# Nanobody substitutions against a Chloroflexota helix-turn-helix protein

The binder covers a mostly helical surface of a helix-turn-helix domain protein from unclassified Chloroflexota, where charged side chains lie among nonpolar ones. It is a 121-residue nanobody (VHH), numbered sequentially along its chain rather than by an antibody scheme. All structures and binding outcomes here are computed, and none has been tested by experiment.

Target sequence: MPQSMASDTSSKAHTPPSLDLYTVAETAAILSVSQKSVFAWIKEGLLPAIRIGPGQKLIRVRRKDLEEFIARQQFPAPNSRPK

Starting nanobody: QVQLQESGGGLVQAGGSLRLSCAASRSISDFLAMNWYRQPPGMQRELVATITSSGFINYADSVKGRFTISRDRARNTVYLQMNSLKPEDTGVYYCNALLFNRATGSLVNYWGQGTQVTVSS

A model of the two together, with the target as the first chain:
Amino acid sequence: MPQSMASDTSSKAHTPPSLDLYTVAETAAILSVSQKSVFAWIKEGLLPAIRIGPGQKLIRVRRKDLEEFIARQQFPAPNSRPK
Amino acid sequence: QVQLQESGGGLVQAGGSLRLSCAASRSISDFLAMNWYRQPPGMQRELVATITSSGFINYADSVKGRFTISRDRARNTVYLQMNSLKPEDTGVYYCNALLFNRATGSLVNYWGQGTQVTVSS
Repeated sequence: MPQSMASDTSSKAHTPPSLDLYTVAETAAILSVSQKSVFAWIKEGLLPAIRIGPGQKLIRVRRKDLEEFIARQQFPAPNSRPK
Repeated sequence: QVQLQESGGGLVQAGGSLRLSCAASRSISDFLAMNWYRQPPGMQRELVATITSSGFINYADSVKGRFTISRDRARNTVYLQMNSLKPEDTGVYYCNALLFNRATGSLVNYWGQGTQVTVSS
């Protein structure tokens, strides 16, 4: 069914980098924080990110990693909060 | 627009079990996450369980080991299996879906109507 699947892949939901990758600005909007906070968390290794494009200057956050980051913050691990 | 429909609430004795269902009007893979919240009588709504579109699952400490969130993508439905129920689990249980509209940059929460769970001692 490759021909019938052309519209499925042409819907581009799972293939284009922009659908599976968020910019720092989009990430900040989703998390309701400043872009500065997002950059800091990426630098500290708290929010996984990747670099793409020429010179690897474009920072992106994978949808999967952002979803997981959100889920962990809603239920903080025992060692990530004061007890 | 997104519509969420909960079902499966009811009256059960302590130690019993219930399974809640939440049917969505669109593909549940579109959401960043689907969640179960509960609102005990006279208290604030609290998050109980989450499942992300990639399948990452987490729970409130008060329900770990007793509740299980799961999904059926073909039916666009999320479930909450609640075992070993306690009177303190009594409340209205709400399904919630988190949608990021990339075109507008807006994060939107959708809520179901809620289903009552009553656990008698």

In the starting model, the binder's CDR1 and CDR2 loops meet the target's Arg63 and Glu67, and CDR2 continues along that helix toward Phe75. CDR3 lies against the target's Tyr22, Glu26 and Ile30. Each variant is built on the running best, initially this starting design, and compared with it.

## 1. L32K and S53R

Status of L32K with S53R: predicted affinity is greatly diminished versus the running best. In the binder, Leu32 originally packs against the target's Tyr22 and Glu67, and Ser53 hydrogen-bonds to its Arg63 and Glu67. The variant cannot be placed reliably. Long, positive side chains may crowd this site and repel Arg63, but their effects cannot be separated.

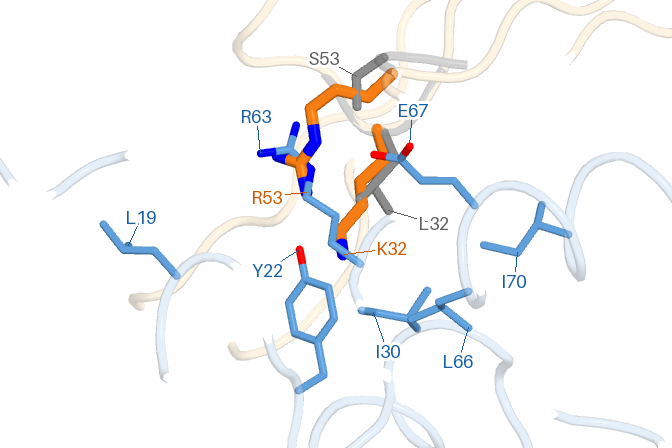
L32K and S53R laid onto the earlier pose near target Tyr22, Arg63 and Glu67, with old side chains gray, new ones orange and target residues blue. These views use one predicted model apiece and draw its polar contacts as dashes; the text counts only contacts that most of the models share.

## 2. S53V

The S53V variant is predicted to bind less tightly than the running best. Valine lacks the hydroxyl that CDR2's Ser53 offers to the target's Arg63 and Glu67, and the model settles on no dependable pose. Together with the arginine variant, this suggests that the position suits a small, polar residue.

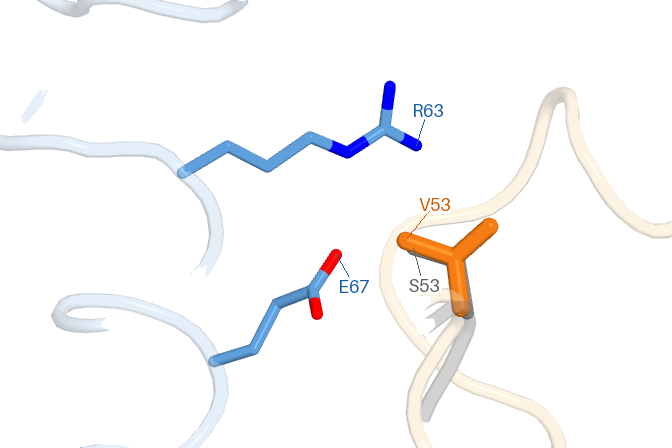
S53V beside target Arg63 and Glu67.

## 3. F56Y and G105M

When F56Y and G105M are introduced, predicted binding improves. In CDR2, Tyr56 keeps phenylalanine's packing against the target's Glu68 and Ala71, though not Arg72. In CDR3, Gly105 only grazes the target's Ala29, whereas methionine reaches Ala25 and Glu26. The binder's Ser54 also adds a hydrogen bond to Glu67. Methionine's extra coverage plausibly helps, although neither substitution is tested alone. Both enter the running best.

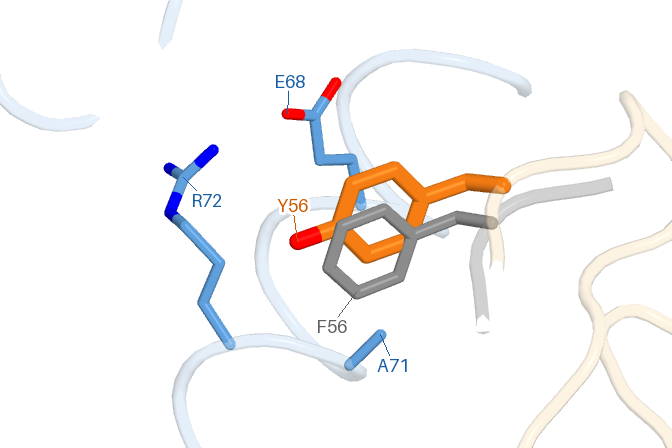
F56Y beside target Glu68, Ala71 and Arg72.

## 4. S29V and Y56I

Status of S29V with Y56I: modelled affinity falls below the running best. The binder's residue 29 still bonds to the target's Arg63 through its backbone. Ile56 keeps the target's Glu68 but loses Ala71, and the binder's Thr50 slips off Phe75. A branched side chain may cover this helix less well than a flat ring.

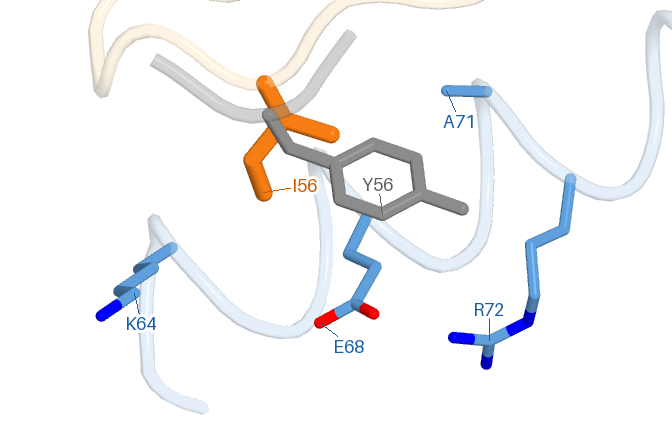
Y56I beside target Lys64, Glu68, Ala71 and Arg72.

## 5. S29R and F100Y

The variant with S29R and F100Y is expected to bind less tightly than the running best. Arg29 preserves the backbone bond to the target's Arg63, and Tyr100 touches the target's Tyr22, Glu26 and Ile30 just as phenylalanine does. The binder's Arg102 stops packing against Glu26, but other contacts appear, so the cause is unclear.

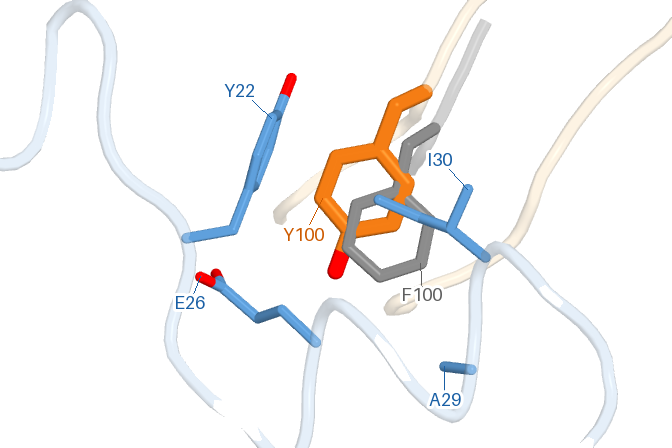
F100Y among target Tyr22, Glu26, Ala29 and Ile30.

## 6. Y59A and F100Q

With Y59A and F100Q introduced, computed binding weakens. The binder's residue 59 only brushes the target's Phe75, before and after. Gln100 hydrogen-bonds to the target's Tyr22 and still touches Ile30, but gives up phenylalanine's packing on Glu26. The binder's Ser53 and Ser54 lose contacts too. This partly nonpolar patch may prefer a plain aromatic ring to anything more polar.

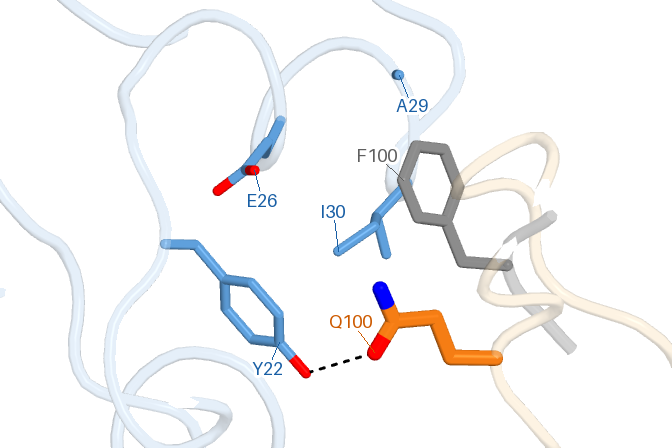
F100Q among target Tyr22, Glu26, Ala29 and Ile30.

## 7. N35S and S54K

Status of N35S with S54K: predicted affinity drops far below the running best. Beforehand, the binder's Asn35 makes only glancing contact with the target's Gln74, while Ser54 rests against Lys64 and hydrogen-bonds to Glu67. Afterward there is no trustworthy pose. Placing a lysine beside the target's Arg63 and Lys64 is the likelier problem, though N35S may contribute.

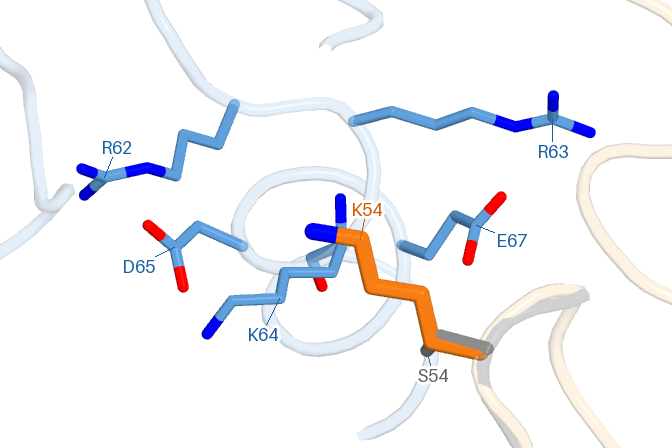
S54K laid onto the earlier pose near target Arg63, Lys64 and Glu67.

## 8. T52H

The T52H variant is predicted to bind much less tightly than the running best. CDR2's Thr52 sits against the target's Glu67, and with histidine the complex no longer models convincingly. The ring probably needs more room than exists where this loop meets the helix.

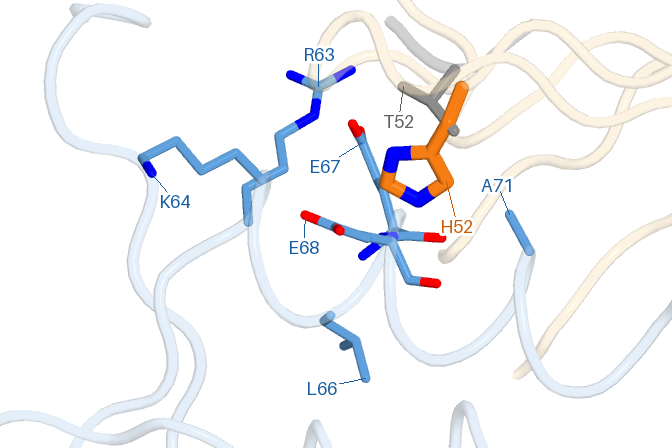
T52H laid onto the earlier pose near target Lys64, Glu67, Glu68 and Ala71.

## 9. N58I and L107R

When N58I and L107R are introduced, modelled binding strengthens. In CDR2, Asn58 touches only the target's Phe75, while isoleucine also covers Ala71 and Arg72. In CDR3, Leu107 scarcely reaches the target's Ile30. Arginine packs against it and hydrogen-bonds to its backbone and to the target's Ser32.

The binder's Leu98 now meets Ile70 as well. These gains appear to outweigh the loss of Ser53's bond to the target's Arg63 and some of Ser54's contacts. Both substitutions are carried forward, with their separate shares unknown.

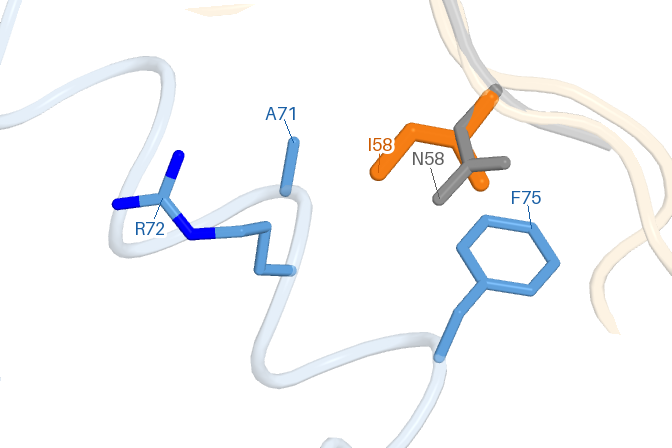
N58I beside target Ala71, Arg72 and Phe75, with the old binder laid onto the new pose.

## 10. F31Q and L98Y

Status of F31Q with L98Y: expected affinity is diminished versus the running best. The binder's Gln31 keeps the backbone bond to the target's Arg63. Tyr98 retains leucine's contact with the target's Ile70 and adds a hydrogen bond to the Ile30 backbone. Several CDR2 contacts also return, so the contacts do not account for the decline.

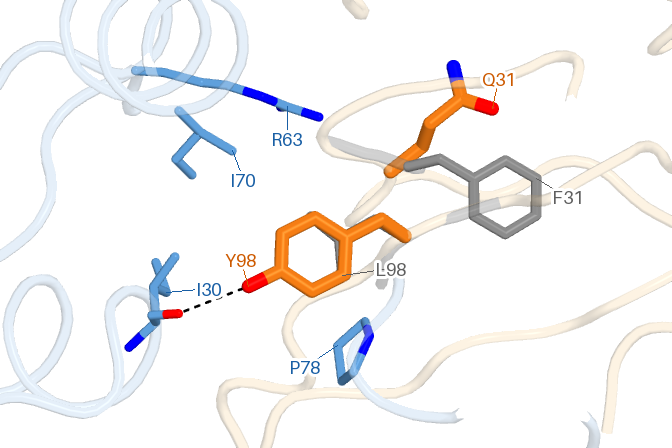
F31Q and L98Y with target Ile30, Arg63 and Ile70, the old binder laid onto the new pose.

## 11. I58E and S106E

The variant with I58E and S106E is predicted to bind about as tightly as the running best, which stays in place. The binder's Glu58 keeps the target's Phe75 but loses Ala71 and Arg72, and residue 106 has no lasting contact in either form. New hydrogen bonds from Tyr56 to the target's Arg72 and from Ser54 to its Glu67 may compensate. Isoleucine therefore seems replaceable.

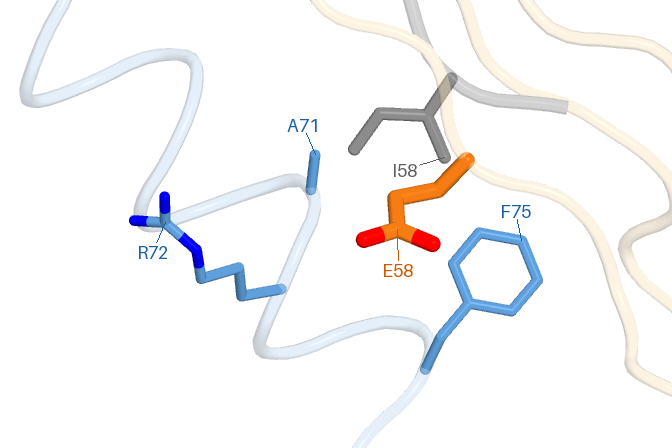
I58E beside target Ala71, Arg72 and Phe75.

## 12. F31Q and M105V

Introducing F31Q and M105V weakens predicted binding. The backbone bond from the binder's residue 31 to the target's Arg63 survives. Valine, shorter than methionine, leaves the target's Ala25 and Glu26 and merely skims Ala29. That lost packing could matter, but F31Q also appears in variant 10 and may share responsibility.

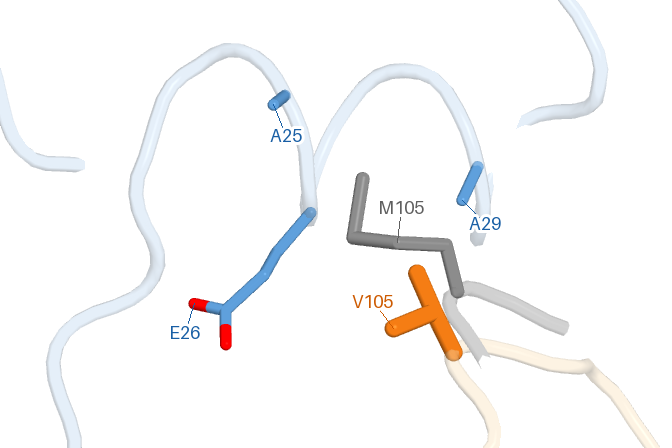
M105V near target Ala25, Glu26 and Ala29.

## 13. S29D

Status of S29D: computed affinity is essentially retained, and the running best keeps serine. This CDR1 position bonds to the target's Arg63 through its backbone, which aspartate does equally well. The added negative charge forms no salt bridge with the target.

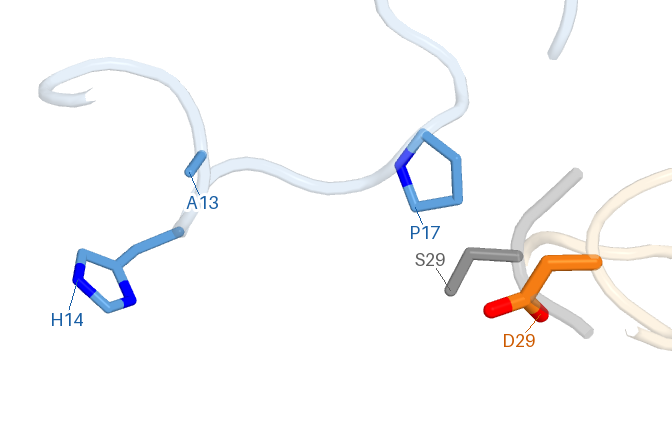
S29D with target Ala13, His14 and Pro17.

## 14. Y56L and M105R

The variant with Y56L and M105R is modelled as binding less tightly than the running best. There, the binder's Tyr56 spans the target's Glu68, Ala71 and Arg72, but leucine holds only Glu68. Arg105 replaces methionine's packing on the target's Ala25 and Glu26 with slight contact at Ala25 and Ala29. Either loss could be responsible, and length alone seems insufficient at 105.

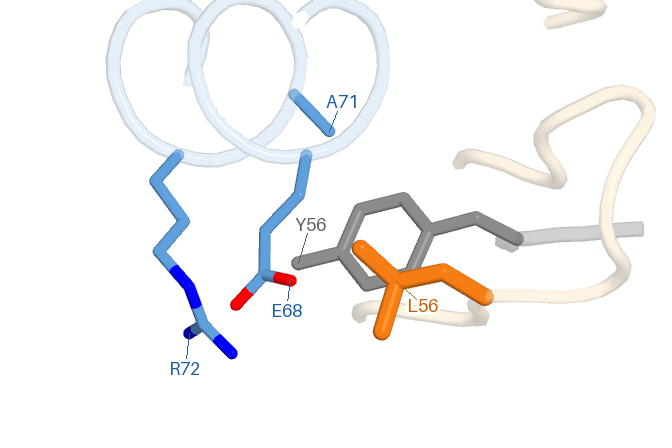
Y56L beside target Glu68, Ala71 and Arg72.

## 15. S27F and F31D

When S27F and F31D are introduced, expected binding weakens. The binder's residue 27 stays clear of the target, and Asp31 keeps the backbone bond to the target's Arg63. The binder's Leu98 loses Ile70, while other contacts form. Every variant replacing Phe31 fares worse, hinting that its ring supports the loop's shape, but it is never changed alone.

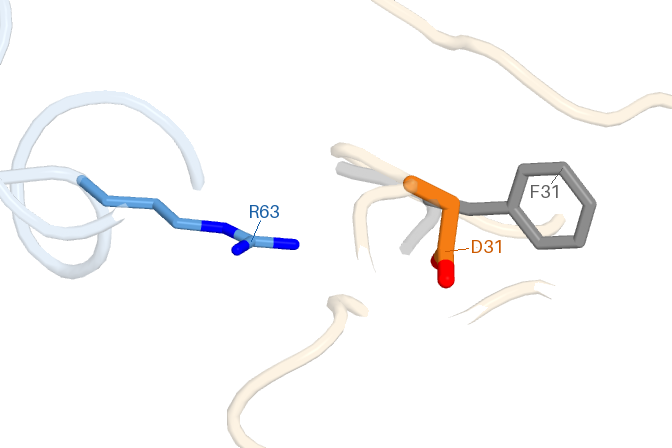
F31D beside target Arg63.

## 16. I58E and R102H

Status of I58E with R102H: predicted affinity is lower than in the running best. The binder's Glu58 again touches only the target's Phe75. In CDR3, Arg102 packs against the target's Tyr22 and Glu26 and forms a salt bridge with Glu26. Histidine, shorter and mostly neutral, contacts Leu19 and Tyr22 instead. Since I58E is tolerated in variant 11, the missing salt bridge is the likelier cause.

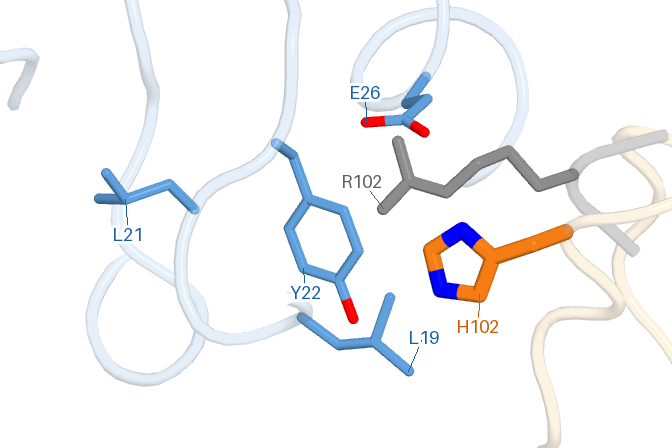
R102H among target Leu19, Leu21, Tyr22 and Glu26.

## 17. Y59W and R107K

The variant with Y59W and R107K is expected to bind about as tightly as the running best and is not adopted. The binder's Trp59, like tyrosine, just grazes the target's Phe75. Lys107 reproduces arginine's packing on the target's Ile30 and its hydrogen bonds to that backbone and Ser32. Either long, positive hydrogen-bond donor seems to serve.

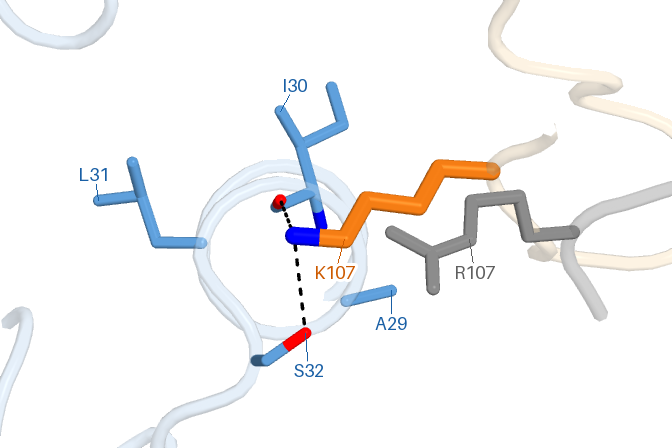
R107K beside target Ala29, Ile30, Leu31 and Ser32.

## 18. N35P and Y56W

With N35P and Y56W introduced, modelled binding weakens. The binder's residue 35 remains at the edge of the target's Gln74, though proline could disturb the nanobody's backbone. Trp56 keeps the target's Glu68 but loses Ala71 and Arg72. Being aromatic seems not to be enough, and the larger ring may fit the helix less well.

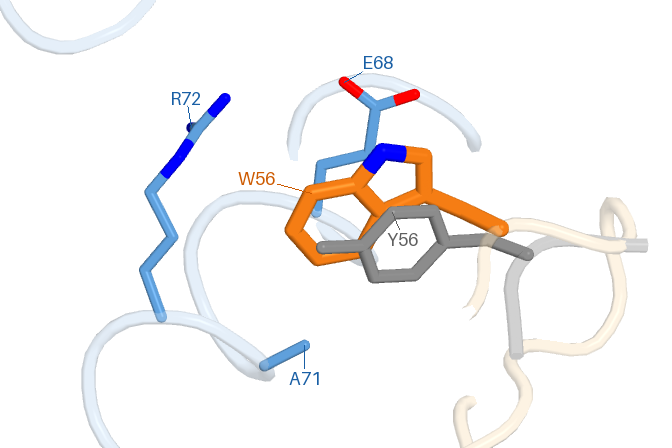
Y56W beside target Glu68, Ala71 and Arg72.

## 19. A33V

Status of A33V: predicted affinity improves over the running best. CDR1's Ala33 has no persistent target contact, while valine reaches the target's Ile70, probably filling a small nonpolar gap. The binder's Leu32 gains contact with the target's Arg63, and Thr50 trades packing on Phe75 for a hydrogen bond to Gln74. The substitution is kept.

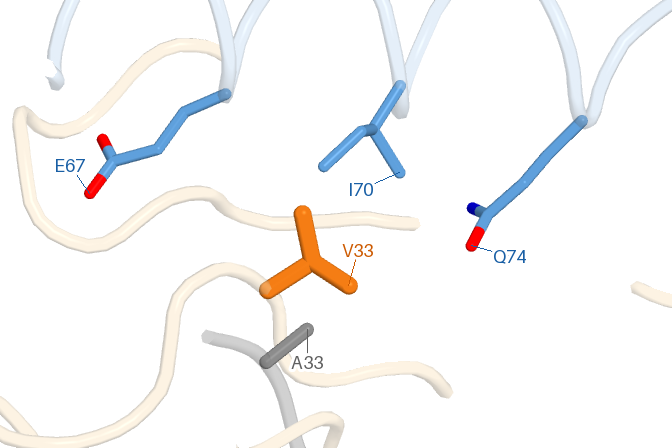
A33V near target Glu67, Ile70 and Gln74.

## The resulting design

The best design overall carries A33V, F56Y, N58I, G105M and L107R. Its interface is modelled with confidence, and it is predicted to bind far better than the starting nanobody.

Final sequence: QVQLQESGGGLVQAGGSLRLSCAASRSISDFLVMNWYRQPPGMQRELVATITSSGYIIYADSVKGRFTISRDRARNTVYLQMNSLKPEDTGVYYCNALLFNRATMSRVNYWGQGTQVTVSS

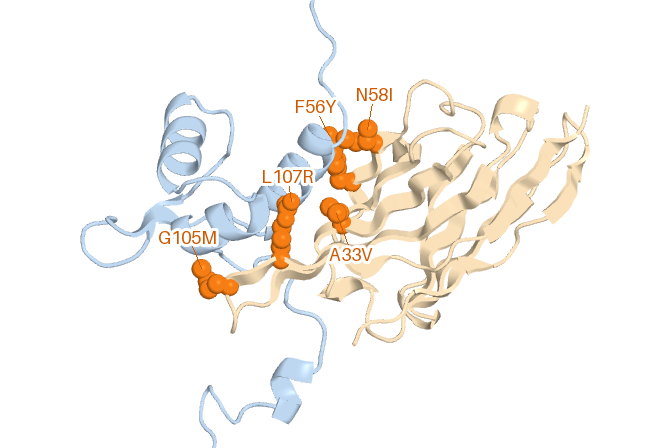
The final complex, with the target pale blue, the binder pale orange and side chains that differ from the start as orange spheres.

## What this target wants from a binder

Around the target's Arg63 and Glu67, the predictions favor small hydroxyl-bearing residues: the binder's Thr52, Ser53 and Ser54. Variants with bulky or positive residues there fare worst. Leu32 and Phe31 are best left alone, while position 29 bonds through its backbone and accepts aspartate.

Farther along that helix, the models favor valine at binder position 33 against the target's Ile70, with Leu98 alongside. Position 56 suits a six-membered ring lying across the target's Glu68, Ala71 and Arg72. Variants with isoleucine, leucine or tryptophan there all lose coverage, though each carries another substitution. The binder's Ile58 extends the packing to Phe75, but glutamate can be tolerated.

In CDR3, the predictions favor Phe100 against the target's Tyr22 and Ile30, Arg102 paired with Glu26, and Met105 over Ala25 and Glu26. Arginine or lysine at 107 reaches the target's Ile30 backbone and Ser32. The main things to avoid are crowding the CDR2 turn, breaking the Glu26 salt bridge and assuming that an extra hydrogen bond must improve predicted binding.